# Side-chain changes in a minibinder against a response regulator receiver protein

The target is a bacterial response regulator receiver protein: MVHVLVVDDDFSIRQVIRFALEDEGYSVDEAPDGEAALAAIDLHHPDVILLDMRMPGMDGWDFVERYREHHGHRAPIIILTASQDPFRGREEIHPENHLAKPFDLDVLLERIAALVERAAGEEG

The starting binder has 66 residues: LEELKLKVKLRKEMQVITVMWIEDFEKNNGKDPKPKLQIAQLKAAYGHLERKVKLYKRQIKEKLAQ

Co-folded model of the target and the binder:
Amino acid sequence: MVHVLVVDDDFSIRQVIRFALEDEGYSVDEAPDGEAALAAIDLHHPDVILLDMRMPGMDGWDFVERYREHHGHRAPIIILTASQDPFRGREEIHPENHLAKPFDLDVLLERIAALVERAAGEEG
Amino acid sequence: LEELKLKVKLRKEMQVITVMWIEDFEKNNGKDPKPKLQIAQLKAAYGHLERKVKLYKRQIKEKLAQ
Repeated sequence: MVHVLVVDDDFSIRQVIRFALEDEGYSVDEAPDGEAALAAIDLHHPDVILLDMRMPGMDGWDFVERYREHHGHRAPIIILTASQDPFRGREEIHPENHLAKPFDLDVLLERIAALVERAAGEEG
Repeated sequence: LEELKLKVKLRKEMQVITVMWIEDFEKNNGKDPKPKLQIAQLKAAYGHLERKVKLYKRQIKEKLAQ
């Protein structure tokens, strides 16, 4: 069963995402901020991370940096952002995908499926 | 057939919850620009749910016609 971590400070947004993911057969954990996300990863390492870059407290980029420093195995990250160019000046830390808010949940599900399929082919 | 009916039911229930969240944000944050993106995302989620409901209702009709 594919495990997804949803990192977003908005409870209602996390719930609509969780419902769509669970309805497709994914296992879901939630975190309201970057520190909670790091703790959740330590308890159950996800296969995919959905990350909202605009959170109070820990910057989404600070989360990515800390995550990659503390874990040798790295789940792909989908960035959920209102910004058109979220990677300007941070090219060595490249999430594989991003979706501009507001995004369509159908598109999100397609992106997750593609990442899961790609990761299964690369684990060899 | 029963799995499709359950899918419709659950998605309709989630649509109701989603509308409740949209209305709460609109009521509590009408003067605050921050919830505009949250409301837009919830409306997109509502649209996703509606498309799923229509799909599964169509599949139910097809099974009943067989």

The site centers on target I13, V16 and F19, a hydrophobic helical patch, together with loop residues P102 and F103. Acidic target residues surround it: D9, D10, D23, E24, D104 and D106. The binder covers this surface with two helices.

Every structure and binding effect described here is computed, not measured. Each variant is built on and compared with the template, the best design so far.

## F25N

F25N is expected to leave the complex about as stable as before. In helix 1, binder F25 only grazes target D10 and S12, and asparagine grazes S12, so the ring seems to contribute little. The template stays.

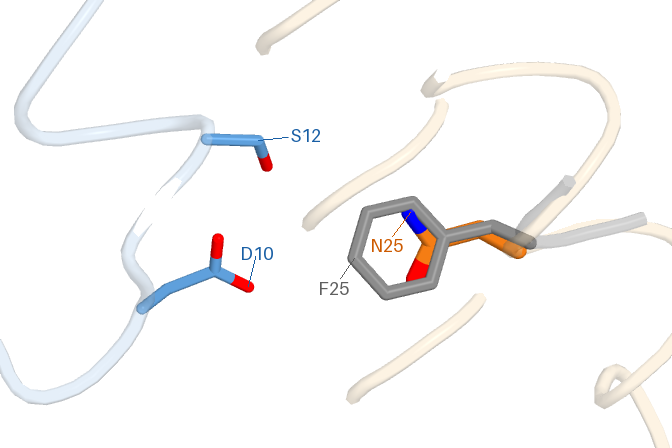
F25N near target D10 and S12, with the old side chain gray, the new one orange and target residues blue. The close-ups each come from a single predicted structure, whose polar contacts are dashed; only those that persist from model to model count as bonds in the text.

## M14L

M14L appears to impair predicted binding. Binder M14 in helix 1 rests on target V16 and F19, whereas leucine keeps only F19. A flexible, unbranched chain probably spans this patch better, and methionine stays.

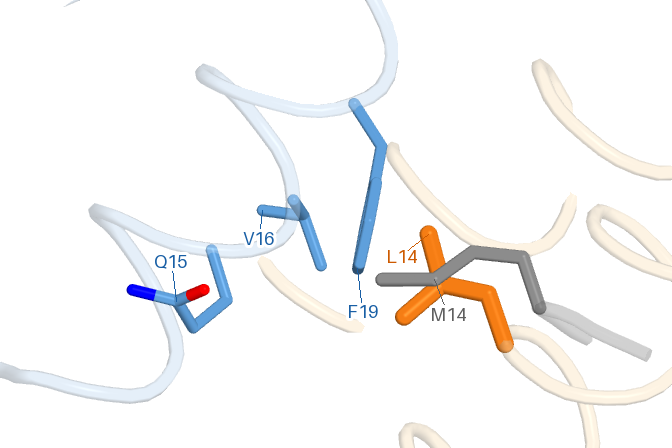
M14L beside target Q15, V16 and F19.

## L10Q+Q41K

The L10Q+Q41K variant is predicted to bind far more weakly than the template, and cannot be placed reliably on the target. Binder L10 only brushes target F19, but Q41 in helix 2 fits against target I13, P102 and F103 and hydrogen-bonds to the F103 backbone. Disturbing that arrangement may be costly, although neither change is tested alone.

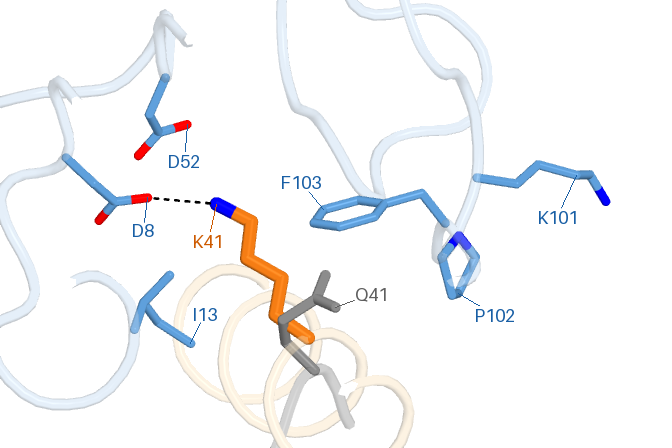
Q41K among target I13, K101, P102 and F103.

## L49M

If L49M is made, the binder is expected to bind about equally well. Either hydrophobic side chain reaches target F19 from helix 2. An added contact between binder M14 and target Q15 brings no clear benefit, so leucine stays.

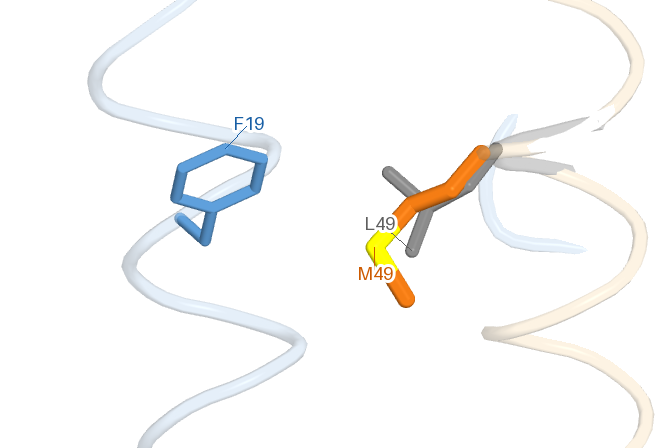
L49M beside target F19.

## F25K

F25K is expected to strengthen the complex. Where phenylalanine hardly meets the target, lysine forms a salt bridge with target D10. Since neutral asparagine makes no clear difference here, the positive charge is the likely reason. This variant becomes the template.

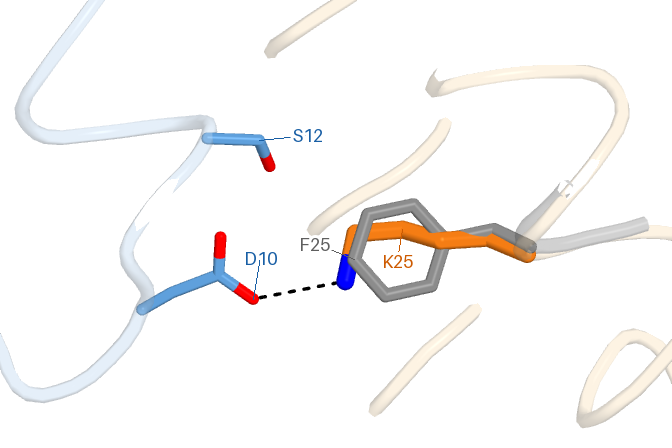
F25K near target D10 and S12.

## V53I+Y56K

V53I+Y56K appears to improve modelled binding. Both positions lie in helix 2, where Y56 skims target D23, yet neither new side chain makes a lasting contact. Extra positive charge may suit the acidic site, but the contacts do not explain the gain. Both changes join the template.

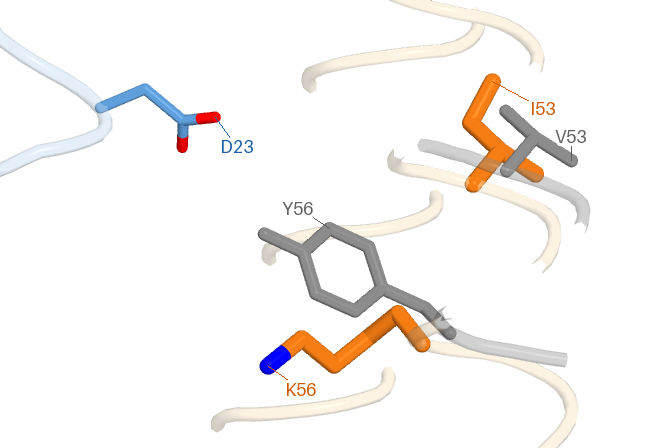
V53I and Y56K with target D23.

## L42P+R51M

The L42P+R51M variant is predicted to show much weaker binding, and its placement is uncertain. In the template, binder L42 sits against target S12, I13 and V16, while R51 pairs with target D104 and D106. Proline could distort helix 2, and methionine cannot form salt bridges, so either may contribute.

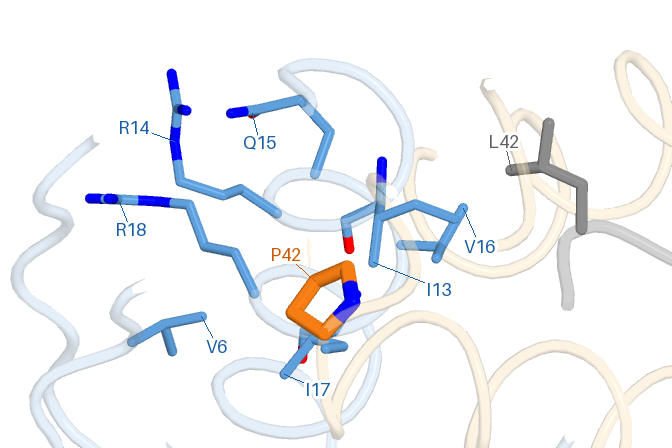
L42P, overlaid on the template's pose, near target I13 and V16.

## L37D

If L37D is made, the binder is expected to bind far worse, with no dependable bound arrangement. Binder L37 in helix 2 lies against target A82. A short, charged aspartate is probably a poor partner for that methyl group, especially at an already acidic site.

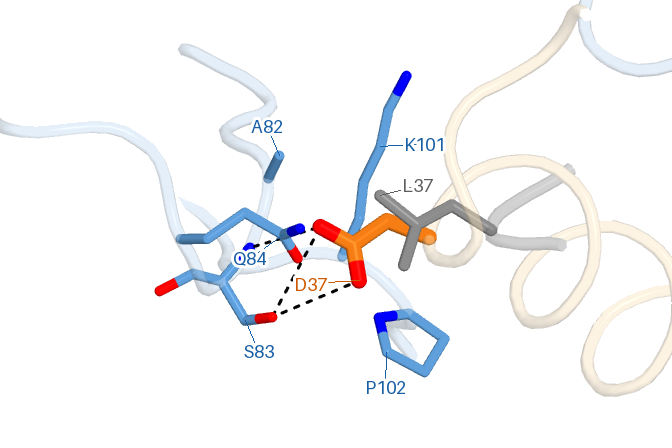
L37D near target A82, K101 and P102.

## K25I+H48N

K25I+H48N is expected to weaken the complex greatly, and no trustworthy model of it emerges. Isoleucine removes the charge that pairs with target D10. Asparagine replaces a helix 2 histidine that leans on target L105 and hydrogen-bonds to target D106. The two effects cannot be separated here.

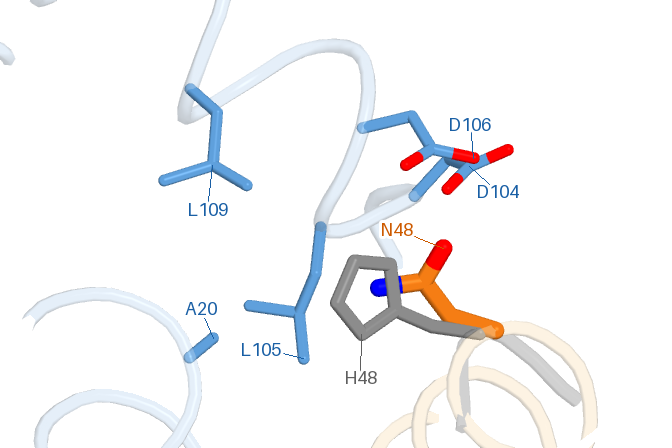
H48N, overlaid on the template's pose, near target A20, L105 and D106.

## L10K+W21M

L10K+W21M appears to have little effect on predicted binding. In helix 1, lysine keeps leucine's contact with target F19, presumably through its hydrocarbon stem. Binder W21 covers target F11, S12, Q15 and V16, while methionine retains only S12. Binder R11 gains packing against target D23, but the contacts do not clearly explain this tolerance. The template stays.

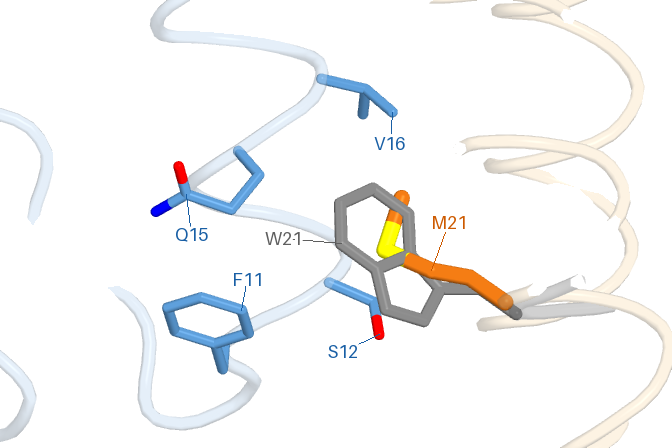
W21M beside target F11, S12, Q15 and V16.

## K25L

The K25L variant is predicted to bind far more weakly than the template. Leucine loses the salt bridge to target D10 and finds no other stable contact, and binder K7 loses its bridge to target D23. This single change supports the inference that charge matters at position 25.

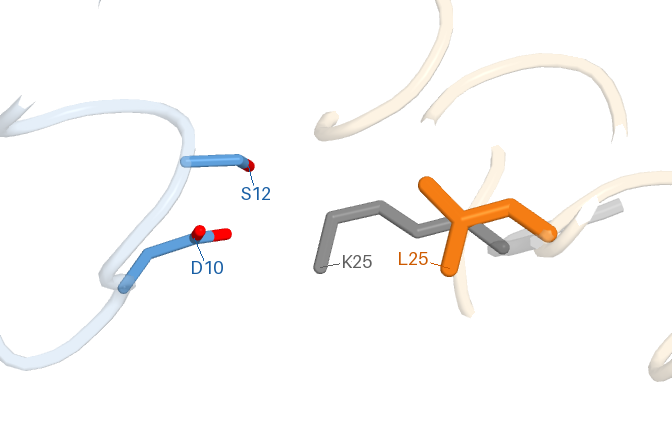
K25L near target D10 and S12.

## M14I+K25R

If M14I+K25R is made, binding is expected to be much worse, and the bound position is unresolved. The template's M14 spans target Q15, V16 and F19, which a shorter, branched isoleucine may fail to do. Arginine keeps the charge facing target D10 but alters its shape, so it may share responsibility.

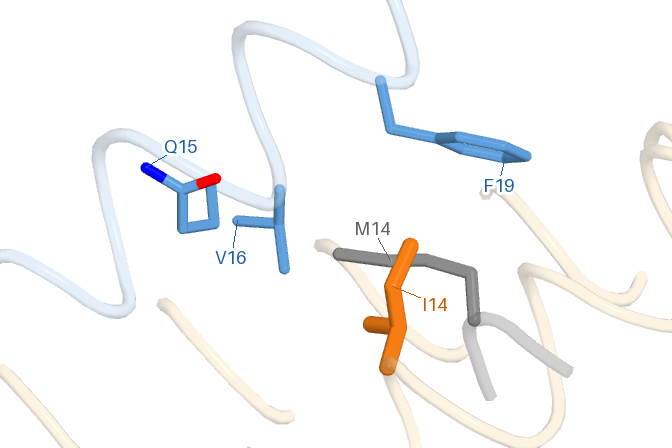
M14I beside target Q15, V16 and F19.

## R11H

R11H is expected to strengthen the complex. Arginine in helix 1 touches target F19 and forms a salt bridge with target D23. Histidine nestles against both, and binder K56 now bridges to D23. This exchange may outweigh two lost contacts, binder M14 with target V16 and binder Q38 with target I13. R11H joins the template.

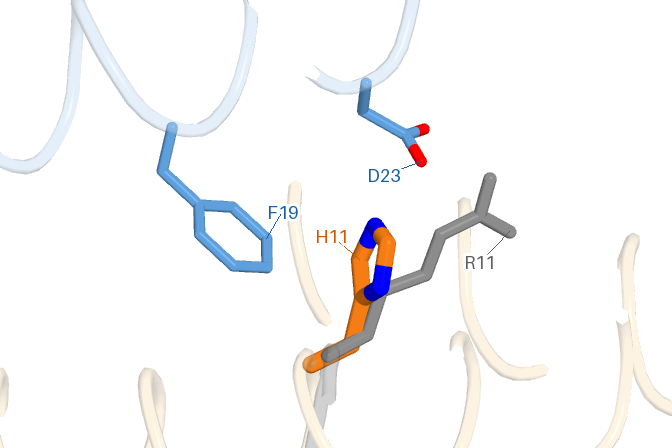
R11H beside target F19 and D23.

## K25R+L37D

K25R+L37D appears to impair computed binding. Arginine keeps the bridge to target D10 and adds a hydrogen bond to target S12, but aspartate gives up leucine's contacts with target A82 and K101. L37D is the likelier cause, given its effect alone on an earlier template.

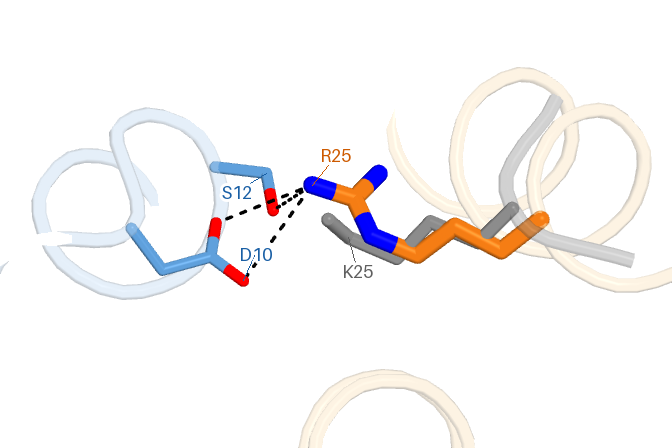
K25R near target D10 and S12.

## T18Y

The T18Y variant is predicted to show weaker binding. From helix 1, tyrosine presses on target V16, which threonine scarcely reaches, and binder Q38 regains target I13. However, binder K7, L37 and L42 lose contact with target D23, K101 and V16, respectively. The bulky ring may shift how the helices sit.

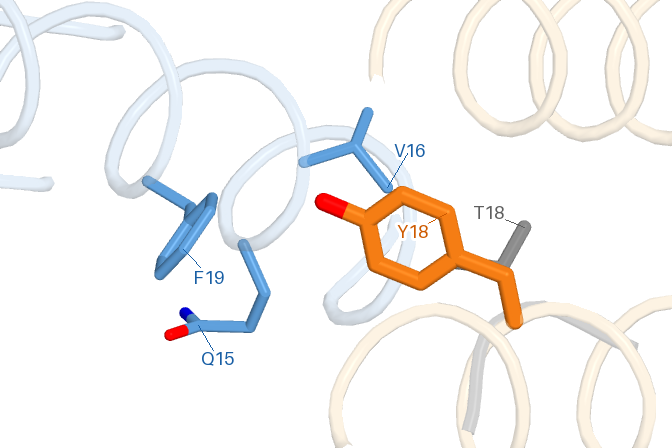
T18Y beside target Q15, V16 and F19.

## A40I

If A40I is made, the binder is expected to bind about as well as the template. Both side chains meet target P102 from helix 2, and binder L37 now touches it too. The extra bulk seems tolerated without being useful, so alanine stays.

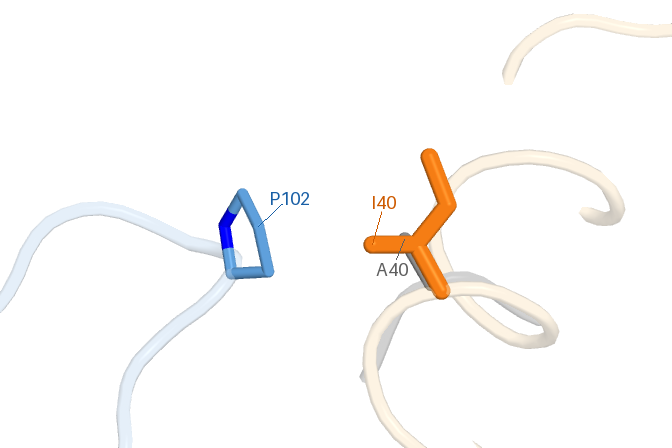
A40I beside target P102.

## L37W+K56N

L37W+K56N is expected to weaken the complex. Tryptophan keeps target K101 but loses A82, and asparagine drops the bridge to target D23. Binder L10 and K34 also lose target F19 and D9, respectively. New contacts, binder M14 with target V16 and binder K52 with target D23, apparently do not compensate. Neither change can be singled out.

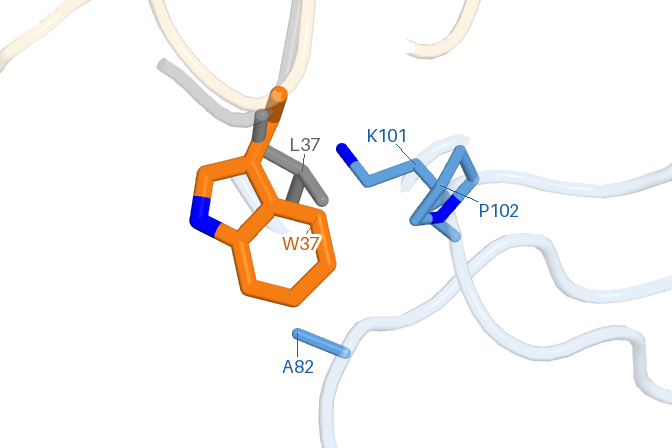
L37W near target A82, K101 and P102.

## What the target wants from a binder

The best design carries R11H+F25K+V53I+Y56K. It is predicted to bind far better than the start, with a confidently modelled interface.

Its sequence is: LEELKLKVKLHKEMQVITVMWIEDKEKNNGKDPKPKLQIAQLKAAYGHLERKIKLKKRQIKEKLAQ

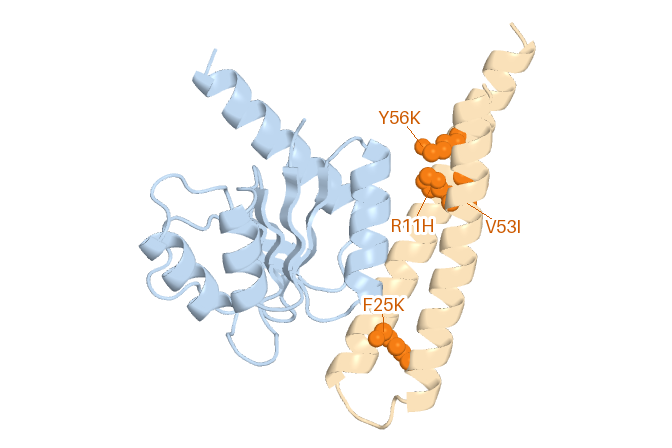
The final complex, with the target pale blue, the binder pale orange and side chains that differ from the start as orange spheres.

The predictions favor a largely hydrophobic center. Binder M14, L42, A45 and L49 cover the patch formed by target I13, V16 and F19, and H11 lies against target F19 and D23. Methionine is preferred to leucine at position 14, and leucine suits position 37. Binder Q38, Q41 and H48 add hydrogen bonds to target D10, F103 and D106, respectively, though their individual importance is untested. Positions 10, 21, 40 and 49 show some tolerance.

Around this center, the predictions favor positive side chains facing the target's acids. The evidence is clearest for binder K25 with target D10. Binder K7 and K56 also pair with target D23, K34 with target D9, R51 with target D104 and D106, and K52 with target E24.

They disfavor removing the charge at position 25, an acid at 37 and a bulky ring at 18. Proline in helix 2 and replacements of Q41 or H48 also look risky, although that evidence comes only from paired changes.